Side-chain swaps in a nanobody against a GyrI-like protein

The target is a GyrI-like domain-containing protein from Bacilli.

Target sequence: MEVRIEEKDAFNIVGVTKRVPIRFEGLNAEIIELAQSITASQHDTMNCLNDLYPHQVVNASFDFDDTRFEGKGELTHMIGFITAKDNPTDELKQLHVESGTWAVFPSTGPFPQTLQDIWGMIYAEWLPESDYIVTAGPEISFTQNNNSEIKYSEIWLPVKKK

Starting nanobody, numbered sequentially rather than by an antibody scheme: QVQLQESGGGLVQPGGSLRLSCSASGSIFIFDAMGWYRQALGKQRELVANILVDGSTKYIDSVKGRFTISRDNAKNMVYLQMNSLKPEDTAVYFCNAIEEAVGPGVDFLFYWGQGTQVTVSS

Computed backbone of the complex, before any changes:
Amino acid sequence: MEVRIEEKDAFNIVGVTKRVPIRFEGLNAEIIELAQSITASQHDTMNCLNDLYPHQVVNASFDFDDTRFEGKGELTHMIGFITAKDNPTDELKQLHVESGTWAVFPSTGPFPQTLQDIWGMIYAEWLPESDYIVTAGPEISFTQNNNSEIKYSEIWLPVKKK
Amino acid sequence: QVQLQESGGGLVQPGGSLRLSCSASGSIFIFDAMGWYRQALGKQRELVANILVDGSTKYIDSVKGRFTISRDNAKNMVYLQMNSLKPEDTAVYFCNAIEEAVGPGVDFLFYWGQGTQVTVSS
């Protein structure tokens, strides 16, 4: 499993949010509903906020219930763009993310299985054996959609040294 | 490679019926959702109907009772039976599919077809 430790400047995520159940397997219909709720106006606004890497839509999860690792409770999920700009409209939400240290986990493989396996390995294997703890920022992912079965993805985990 | 291919569009008189089909190729996984969007001339694309892998469905109000979405998971097919067609149903209809990644985090991908024209002449 590949990992990079990166320092990132502060940024915003601007997009749509929903409080959704935590599911480690199966269907999360609430996420599908959130994704389908994005209007063309919202999408056009978010595409104007594509000034920072990865220059595409990202998924961010935050405000986890403390039963998270039992696969229970809820989290707040956000679908949006990483940007240095402020949210220009009241139809979208903004999450400010402070500068900090990130563990970045790139992967290439079939979606969704490769990404799901890496999430499991991060929490079951990498994080317990590392010199890092998770901090209060959002956990972020994105996948490049190239219509191939083999996709490039990144998972960004906010961390600090123990 | 994942490809979505629509068929079944065409010209029909008001009150008529059409059945749209969409085949998905290049994926060995069953999609978590499949659906139909439409885009009328000069308008933005809108969701028409959606069907989840568990069979649950959702429709916009203007088509309820007239349109029926169904899917065949074994064949990676989704269908839209359109009855009692009206001139306002005239649009390009797009097949859509969604793959979801779940776990400690969440991700998803959308896939789109090229669209099929439905024209209801008055």
């Amino acid at each position: 499993m590949e990992v990079r430790i990166e320092e990132k400047d502060a940024f915003n995520i601007v997009g749509v949010t929903k409080r959704v159940p935590i599911r480690f397997e199966g269907l999360n219909a609430e996420i599908i509903e959130l994704a389908q709720s994005i209007t063309a106006s919202q999408h056009d606004t978010m595409n104007c906020l594509n000034d920072l890497y990865p220059h595409q839509v990202v998924n961010a999860s935050f405000d986890f219930d403390d039963t998270r690792f039992e696969g229970k409770g809820e989290l707040t999920h956000m679908i949006g763009f990483i940007t240095a700009k402020d949210n220009p409209t009241d139809e979208l939400k903004q999450l400010h993310v402070e500068s900090g240290t990130w563990a970045v986990f790139p992967s290439t493989g079939p979606f969704p299985q490769t990404l799901q396996d890496i999430w499991g390995m991060i929490y079951a294997e990498w994080l317990p054996e590392s010199d890092y703890i998770v901090t209060a920022g959002p956990e972020i992912s994105f996948t490049q959609n190239n219509n191939s079965e083999i996709k490039y993805s990144e998972i960004w985990l906010p961390v600090k040294k123990k | 490679q994942v490809q979505l291919q629509e068929s079944g569009g065409g010209l029909v008189q008001p009150g008529g019926s059409l059945r749209l089909s969409c085949s998905a190729s290049g994926s060995i996984f069953i999609f978590d959702a499949m659906g139909w969007y439409r885009q009328a001339l000069g308008k933005q694309r809108e969701l028409v109907a959606n069907i989840l892998v568990d069979g649950s469905t959702k429709y916009i109000d203007s088509v309820k009772g007239r349109f029926t979405i169904s899917r065949d998971n074994a064949k990676n097919m989704v269908y839209l039976q359109m009855n009692s067609l009206k001139p306002e149903d005239t649009a390009v209809y797009f097949c859509n599919a969604i793959e979801e990644a779940v776990g400690p985090g969440v991700d998803f991908l959308f896939y789109w077809g090229q669209g099929t024209q439905v024209t209801v002449s008055s």

All structures and effects on binding here are a model's predictions, not measurements.

The first round tries Leu52→Pro, which is predicted to be unfavorable. In the binder's CDR2, Leu52 rests against the target's Leu27 and Ile32. Proline only grazes Leu27 and loses Ile32, so it probably lacks the reach to cover this hydrophobic patch. The starting design remains the parent, the best design so far.

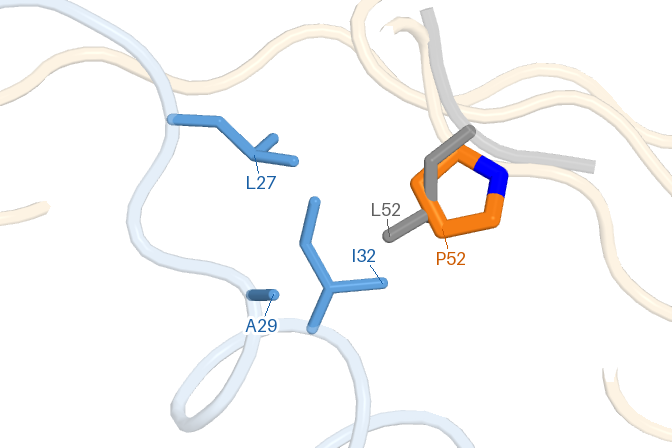
Leu52→Pro, with the old side chain in gray, the new one in orange and the target's Leu27, Ala29 and Ile32 in blue. Each close-up shows one of several predicted models, with close polar atoms joined by dashes; the text counts only contacts that most of the models share.

The Ala101→Gln + Gly105→Met variant is likely to bind much less avidly than the parent. In CDR3, Gln101 trades the target's Trp119 for Leu115, while Met105 reaches Trp119 and the strand from Glu139 to Ser141. The binder's neighboring Val102 and Pro104 lose their backbone hydrogen bonds to the target's Gln116 and Arg68. The added bulk may displace the loop, though neither swap can be blamed alone.

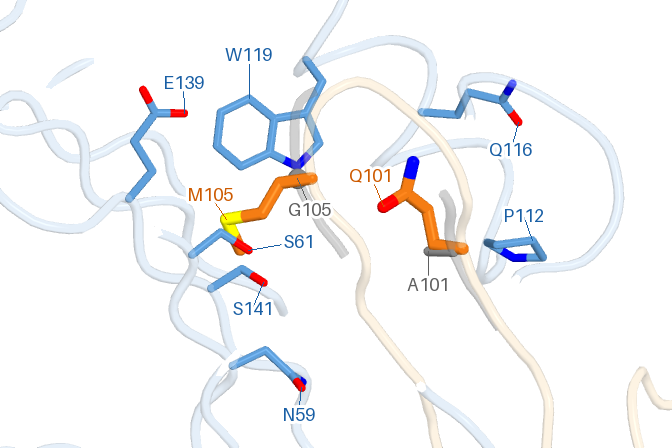
Ala101→Gln + Gly105→Met, with target residues including Pro112, Gln116, Trp119 and Ser141.

Next, Glu100→Asp + Pro104→Leu + Asp107→Glu + Phe108→Asp binds far worse in the prediction. The shorter Asp100 loses the hydrogen bond to the backbone of the target's Asn28, and the longer Glu107 loses the one to Asn59. Asp108 puts a charge where phenylalanine met the target's nonpolar Ala35 and Ile79, which is plausibly costly. Leu104 adds contact with the target's Phe69, but the set is dropped.

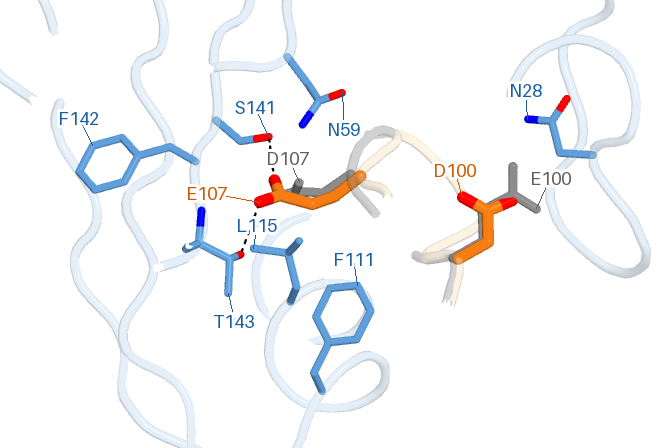
Asp107→Glu and Glu100→Asp, with target residues including Asn28, Asn59, Ser141 and Thr143.

With Gly103→Phe introduced, predicted affinity falls. The binder's glycine makes a backbone-to-backbone hydrogen bond with the target's Arg23. Phenylalanine lies against the target's Ile22, Arg23 and Phe24, but that bond disappears, as does the one from the binder's Pro104 to the target's Arg68. The loop may need a shape that glycine adopts more easily.

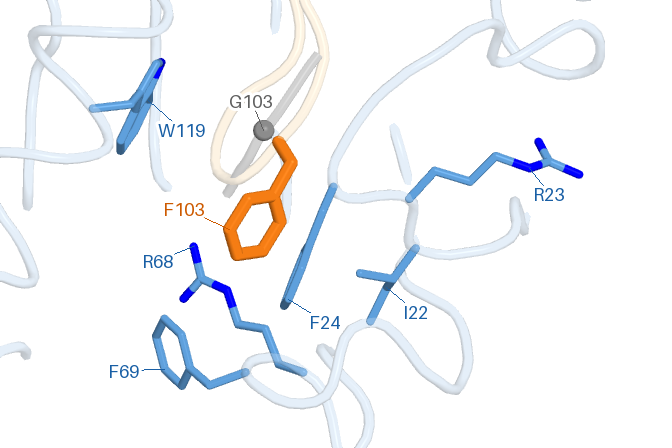
Gly103→Phe, with target residues including Ile22, Arg23, Phe24 and Arg68.

The binder bearing Leu52→Ile is expected to stick less well than the parent. Isoleucine keeps the target's Leu27 but, like proline, loses Ile32. Since leucine and isoleucine are isomers, shape seems to matter here: leucine branches farther from the backbone and spans the patch.

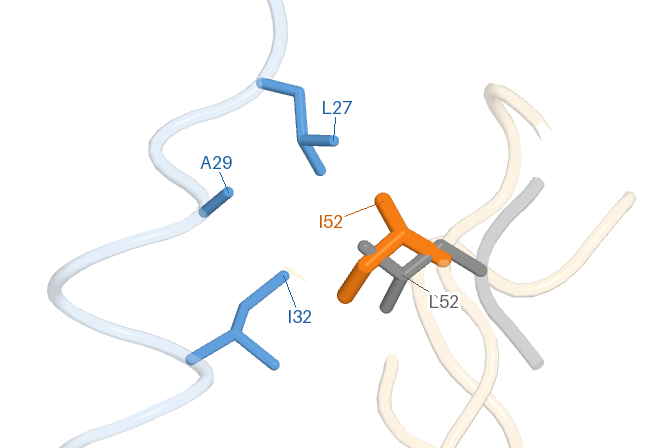
Leu52→Ile, with the target's Leu27, Ala29 and Ile32.

For Phe108→Leu, the prediction is favorable. The smaller CDR3 side chain gives up the target's Ala35, Asn59 and Ile79 and settles against Ile31. Elsewhere, the binder's Ser27 gains a backbone hydrogen bond to the target's Glu149, and its Val102 meets the target's Arg23. Leucine may let the binder seat more comfortably, although its own contacts do not explain the gain. This variant becomes the parent.

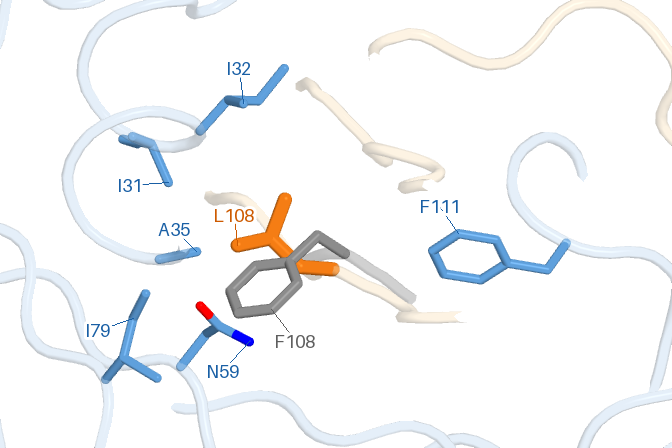
Phe108→Leu, with target residues including Ile31, Ala35, Asn59 and Ile79.

The Val53→Thr + Gly103→Arg variant is likely to bind far less avidly than this new parent. In CDR2, the more polar Thr53 nearly loses the target's Leu27. Arg103 reaches the target's Gln116 and Trp119, but the binder's Pro104 again loses its bond to Arg68. The resemblance to Gly103→Phe suggests that a large side chain at 103 disturbs the loop.

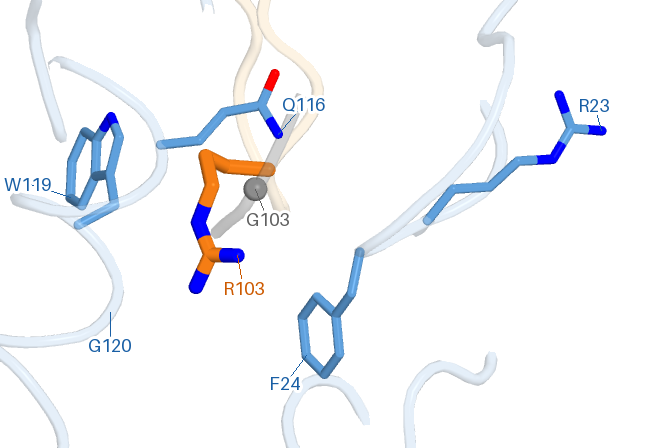
Gly103→Arg, with target residues including Arg23, Gln116 and Trp119.

Phe29→Arg + Val106→Ile is predicted to bind better. In CDR1, Phe29 has no steady partner, whereas arginine reaches the target's Pro112. In CDR3, Ile106 keeps valine's contact with the target's Ile31 and its backbone bond to Ser141, and extends to Leu75 and His77, perhaps filling spare room. The binder's Gly103 also regains its bond to the target's Arg23, which the parent lacks. The credit cannot be divided, and both swaps pass into the new parent.

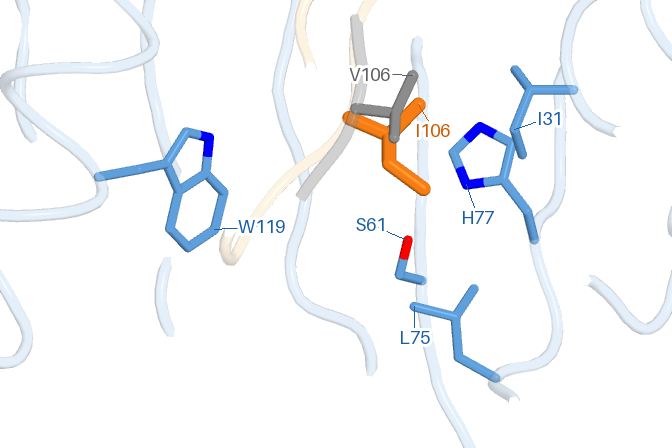
Val106→Ile, with target residues including Ile31, Leu75 and His77.

With Arg29→Asn + Glu100→Leu + Ile106→Thr + Phe110→Ser, computed affinity holds about steady. Asn29 exchanges the target's Pro112 for a hydrogen bond to the backbone of Phe111. Leu100 still lies against the target's Asn28 and Ile32, without glutamate's hydrogen bond. Thr106 loses the target's Leu75 and His77, and Ser110 loses Ala35 but keeps the backbone bond to Asn145. The contacts do not show why these losses cost so little. The parent stays.

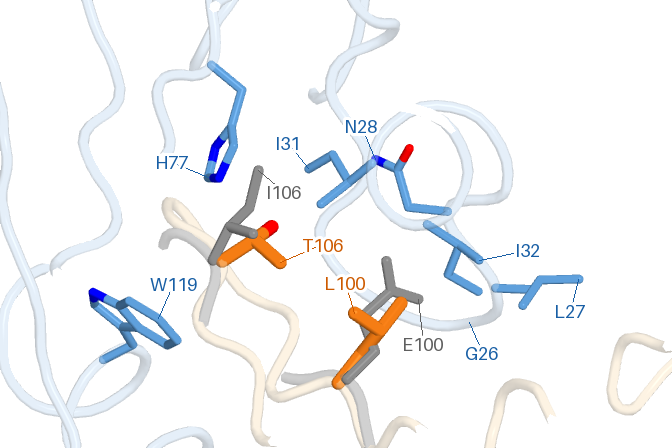
Glu100→Leu and Ile106→Thr, with target residues including Asn28, Ile31, Ile32 and His77.

The binder bearing Ala101→Met + Val102→Thr is predicted to stick about as well as the parent. Methionine adds the target's Pro112, Leu115 and Trp119 to alanine's partners, Phe111 and Gln116. Thr102 trades contact with the target's Glu25 for a hydrogen bond to the Gly26 backbone. Losses elsewhere, including the binder's Pro104 against the target's Tyr123, may offset these gains. Neither swap is carried forward.

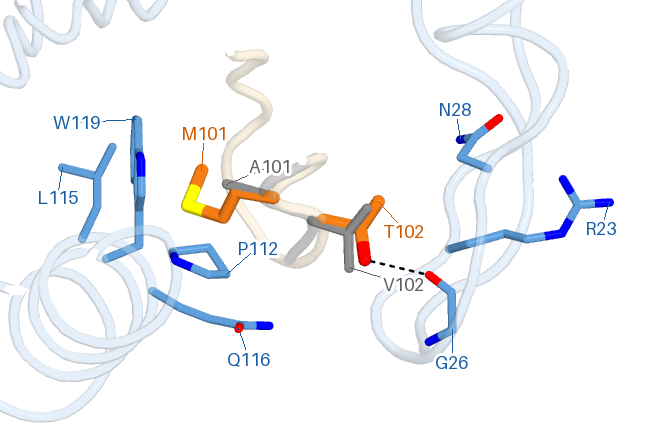
Ala101→Met + Val102→Thr, with target residues including Gly26, Pro112, Leu115 and Trp119.

Gly26→Glu + Val53→Trp + Ala101→Arg + Leu108→Glu is computed to be strongly unfavorable. The model cannot place this binder reliably, so its contacts are unknown. In the parent, Ala101 meets the target's Phe111 and Leu108 meets Ile31, and charges in such nonpolar surroundings could be costly. So could bulky tryptophan beside the target's Leu27, or glutamate near its Glu149.

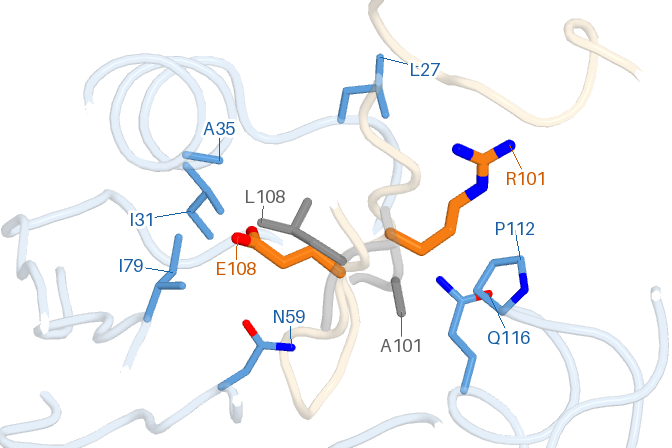
Ala101→Arg and Leu108→Glu, with target residues including Ile31, Ala35, Pro112 and Gln116.

The Gly26→Tyr + Gly103→Arg + Leu108→Ile + Tyr111→Phe variant is likely to bind much less avidly than the parent. Tyr26, like glycine, only brushes the target's Glu149. Ile108 adds the target's Ala35, and the binder's Phe111 leans on the target's Asn145. Arg103, however, loses the backbone bond to the target's Arg23, and the neighboring bond to Arg68 goes too. That recurring loss makes position 103 the leading suspect, though it is not isolated here.

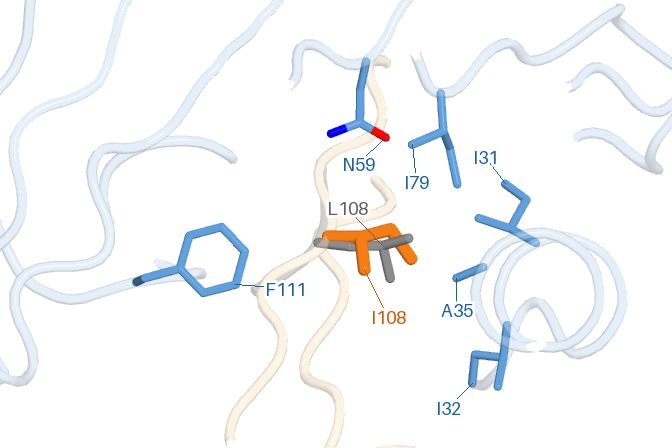
Leu108→Ile, with target residues including Ile31, Ala35 and Ile79.

Asn50→Leu + Val102→Asp binds far worse in the model. In CDR2, Leu50 still touches the target's Gln36 but cannot make asparagine's hydrogen bond to it. Asp102 gains a bond to the target's Gly26 backbone, yet places a negative charge beside Glu25. Either the missing bond or charge repulsion could account for the drop.

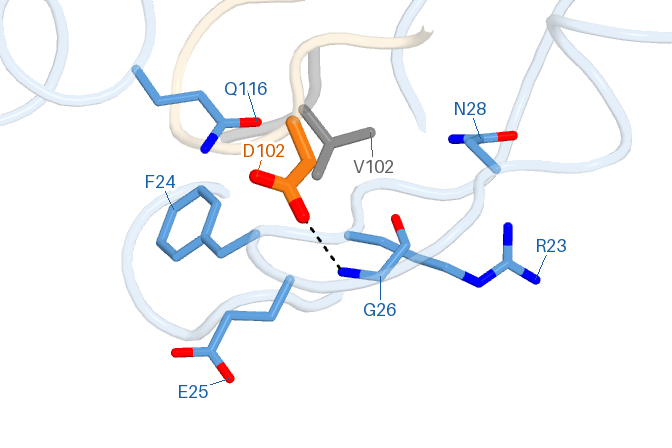
Val102→Asp, with target residues including Glu25, Gly26 and Gln116.

With Leu52→Ser + Asp107→Tyr, predicted affinity falls sharply, and no dependable binding arrangement emerges. Serine removes the leucine that covers the target's Leu27 and Ile32. Tyrosine replaces a compact carboxylate that hydrogen-bonds to the target's Asn59, Ser141 and Thr143, and its ring is unlikely to fit the same network. Both swaps may contribute.

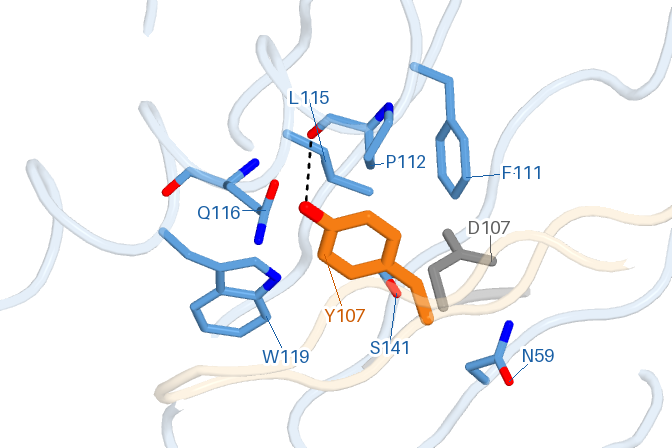
Asp107→Tyr, with target residues including Asn59, Phe111, Leu115 and Ser141.

The binder bearing Arg29→Phe + Pro104→Leu + Gly105→Ile + Phe110→Ile is expected to stick less well than the parent. Phe29 leaves the target's Pro112 for Glu149, and Ile110 loses both firm contact with Ala35 and the backbone bond to Asn145. Leu104 adds the target's Phe24 and Phe69, while Ile105 meets Trp119 and Ser141. The losses may outweigh these additions, or a side chain at 105 may crowd the loop.

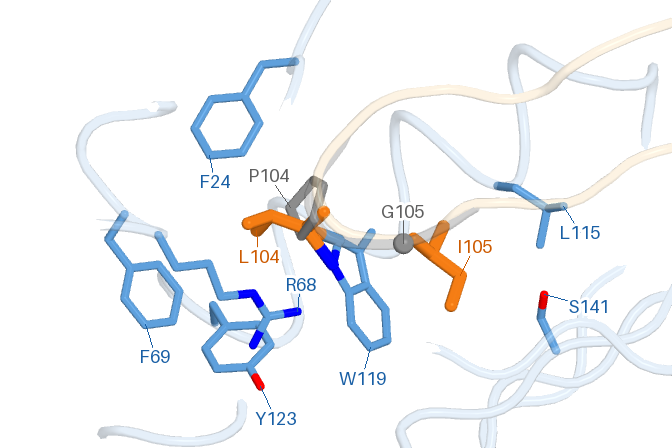
Pro104→Leu and Gly105→Ile, with target residues including Phe24, Phe69, Trp119 and Ser141.

Phe31→Leu + Val53→Ser + Ala101→Met + Pro104→Tyr comes out favorable in the prediction. The binder's position 31 has no steady partner before or after, and Ser53 largely releases the target's Leu27, which the binder's Asp54 now touches. Met101 again spreads over the target's Phe111, Pro112, Leu115, Gln116 and Trp119. Tyr104 keeps proline's contacts with the target's Trp119 and Tyr123 and its backbone bond to Arg68, and adds Phe24, Phe69 and Gly120. A ring among these aromatic residues is an appealing explanation, but no swap here is tested alone. All four enter the new parent.

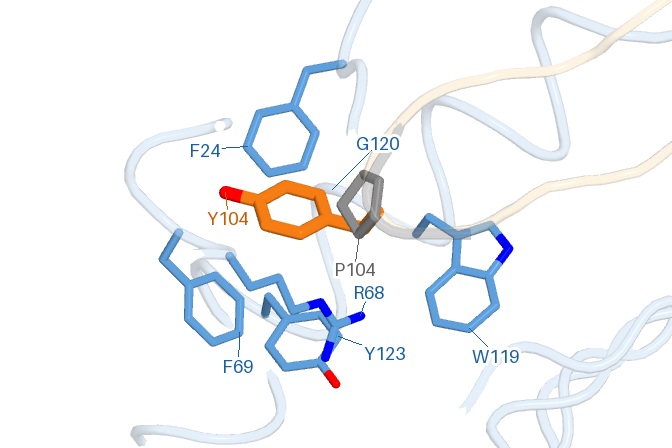
Pro104→Tyr, with target residues including Phe24, Phe69, Trp119 and Tyr123.

The Asn50→Arg variant is likely to bind about as well as the parent. Arginine retains the hydrogen bond to the target's Gln36 and adds a salt bridge to Glu33. That glutamate already pairs with the binder's Lys58, and exposed salt bridges compete with water, which may explain the lack of gain. Asn50 stays.

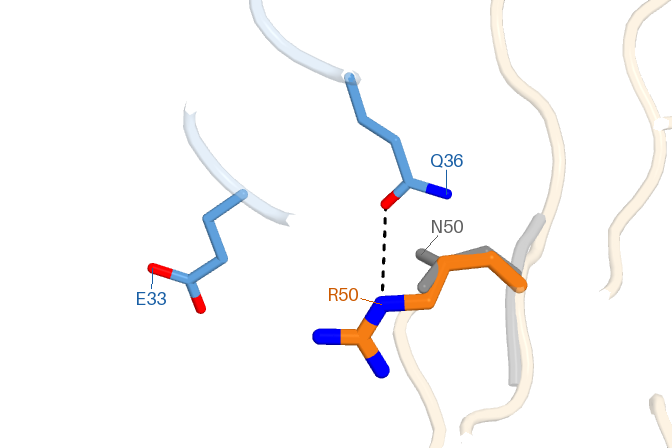
Asn50→Arg, with the target's Glu33 and Gln36.

The best design overall carries Phe29→Arg + Phe31→Leu + Val53→Ser + Ala101→Met + Pro104→Tyr + Val106→Ile + Phe108→Leu. It is predicted to bind far better than the starting nanobody, and its interface is modelled with confidence.

Final sequence: QVQLQESGGGLVQPGGSLRLSCSASGSIRILDAMGWYRQALGKQRELVANILSDGSTKYIDSVKGRFTISRDNAKNMVYLQMNSLKPEDTAVYFCNAIEEMVGYGIDLLFYWGQGTQVTVSS

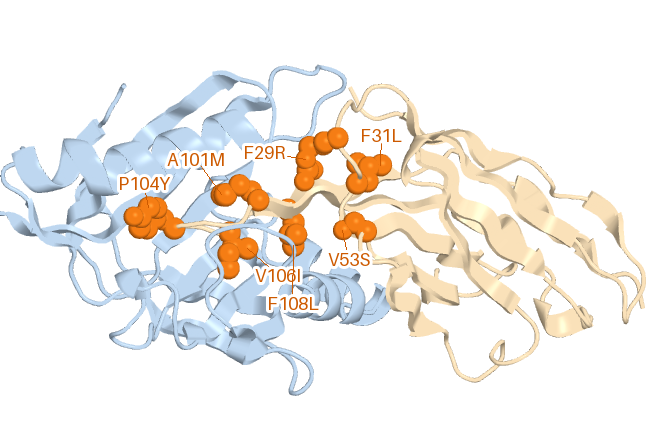
The whole final complex, with the target in pale blue, the binder in pale orange and the side chains that differ from the start as orange spheres.

The predictions favor a binder whose CDR3 carries most of the interface, combining nonpolar contact with intact hydrogen bonds. Leucine at binder position 108, against the target's Ile31, is the only improvement shown in isolation. Support from combined swaps goes to methionine at 101 beside the target's Phe111 and Trp119, tyrosine at 104 in its aromatic cluster, isoleucine at 106 near its Leu75 and His77, and, in CDR1, arginine at 29 against its Pro112.

They also favor keeping the binder's Gly103, whose replacements all lose the backbone bond from position 104 to the target's Arg68, and its Asp107, which ties together the target's Asn59, Ser141 and Thr143. In CDR2, position 52 prefers leucine across the target's Leu27 and Ile32, and position 50 appears to want a hydrogen-bonding partner for the target's Gln36.

The clearest things to avoid are bulk at 103 and proline or isoleucine at 52. Larger residues at 105, changes at 107, and charges at 101, 102 or 108 appear only in combinations predicted to bind worse, so they are suspect but individually unproven. Extra contacts often fail to help against this target when the binder gives up existing hydrogen bonds to make them.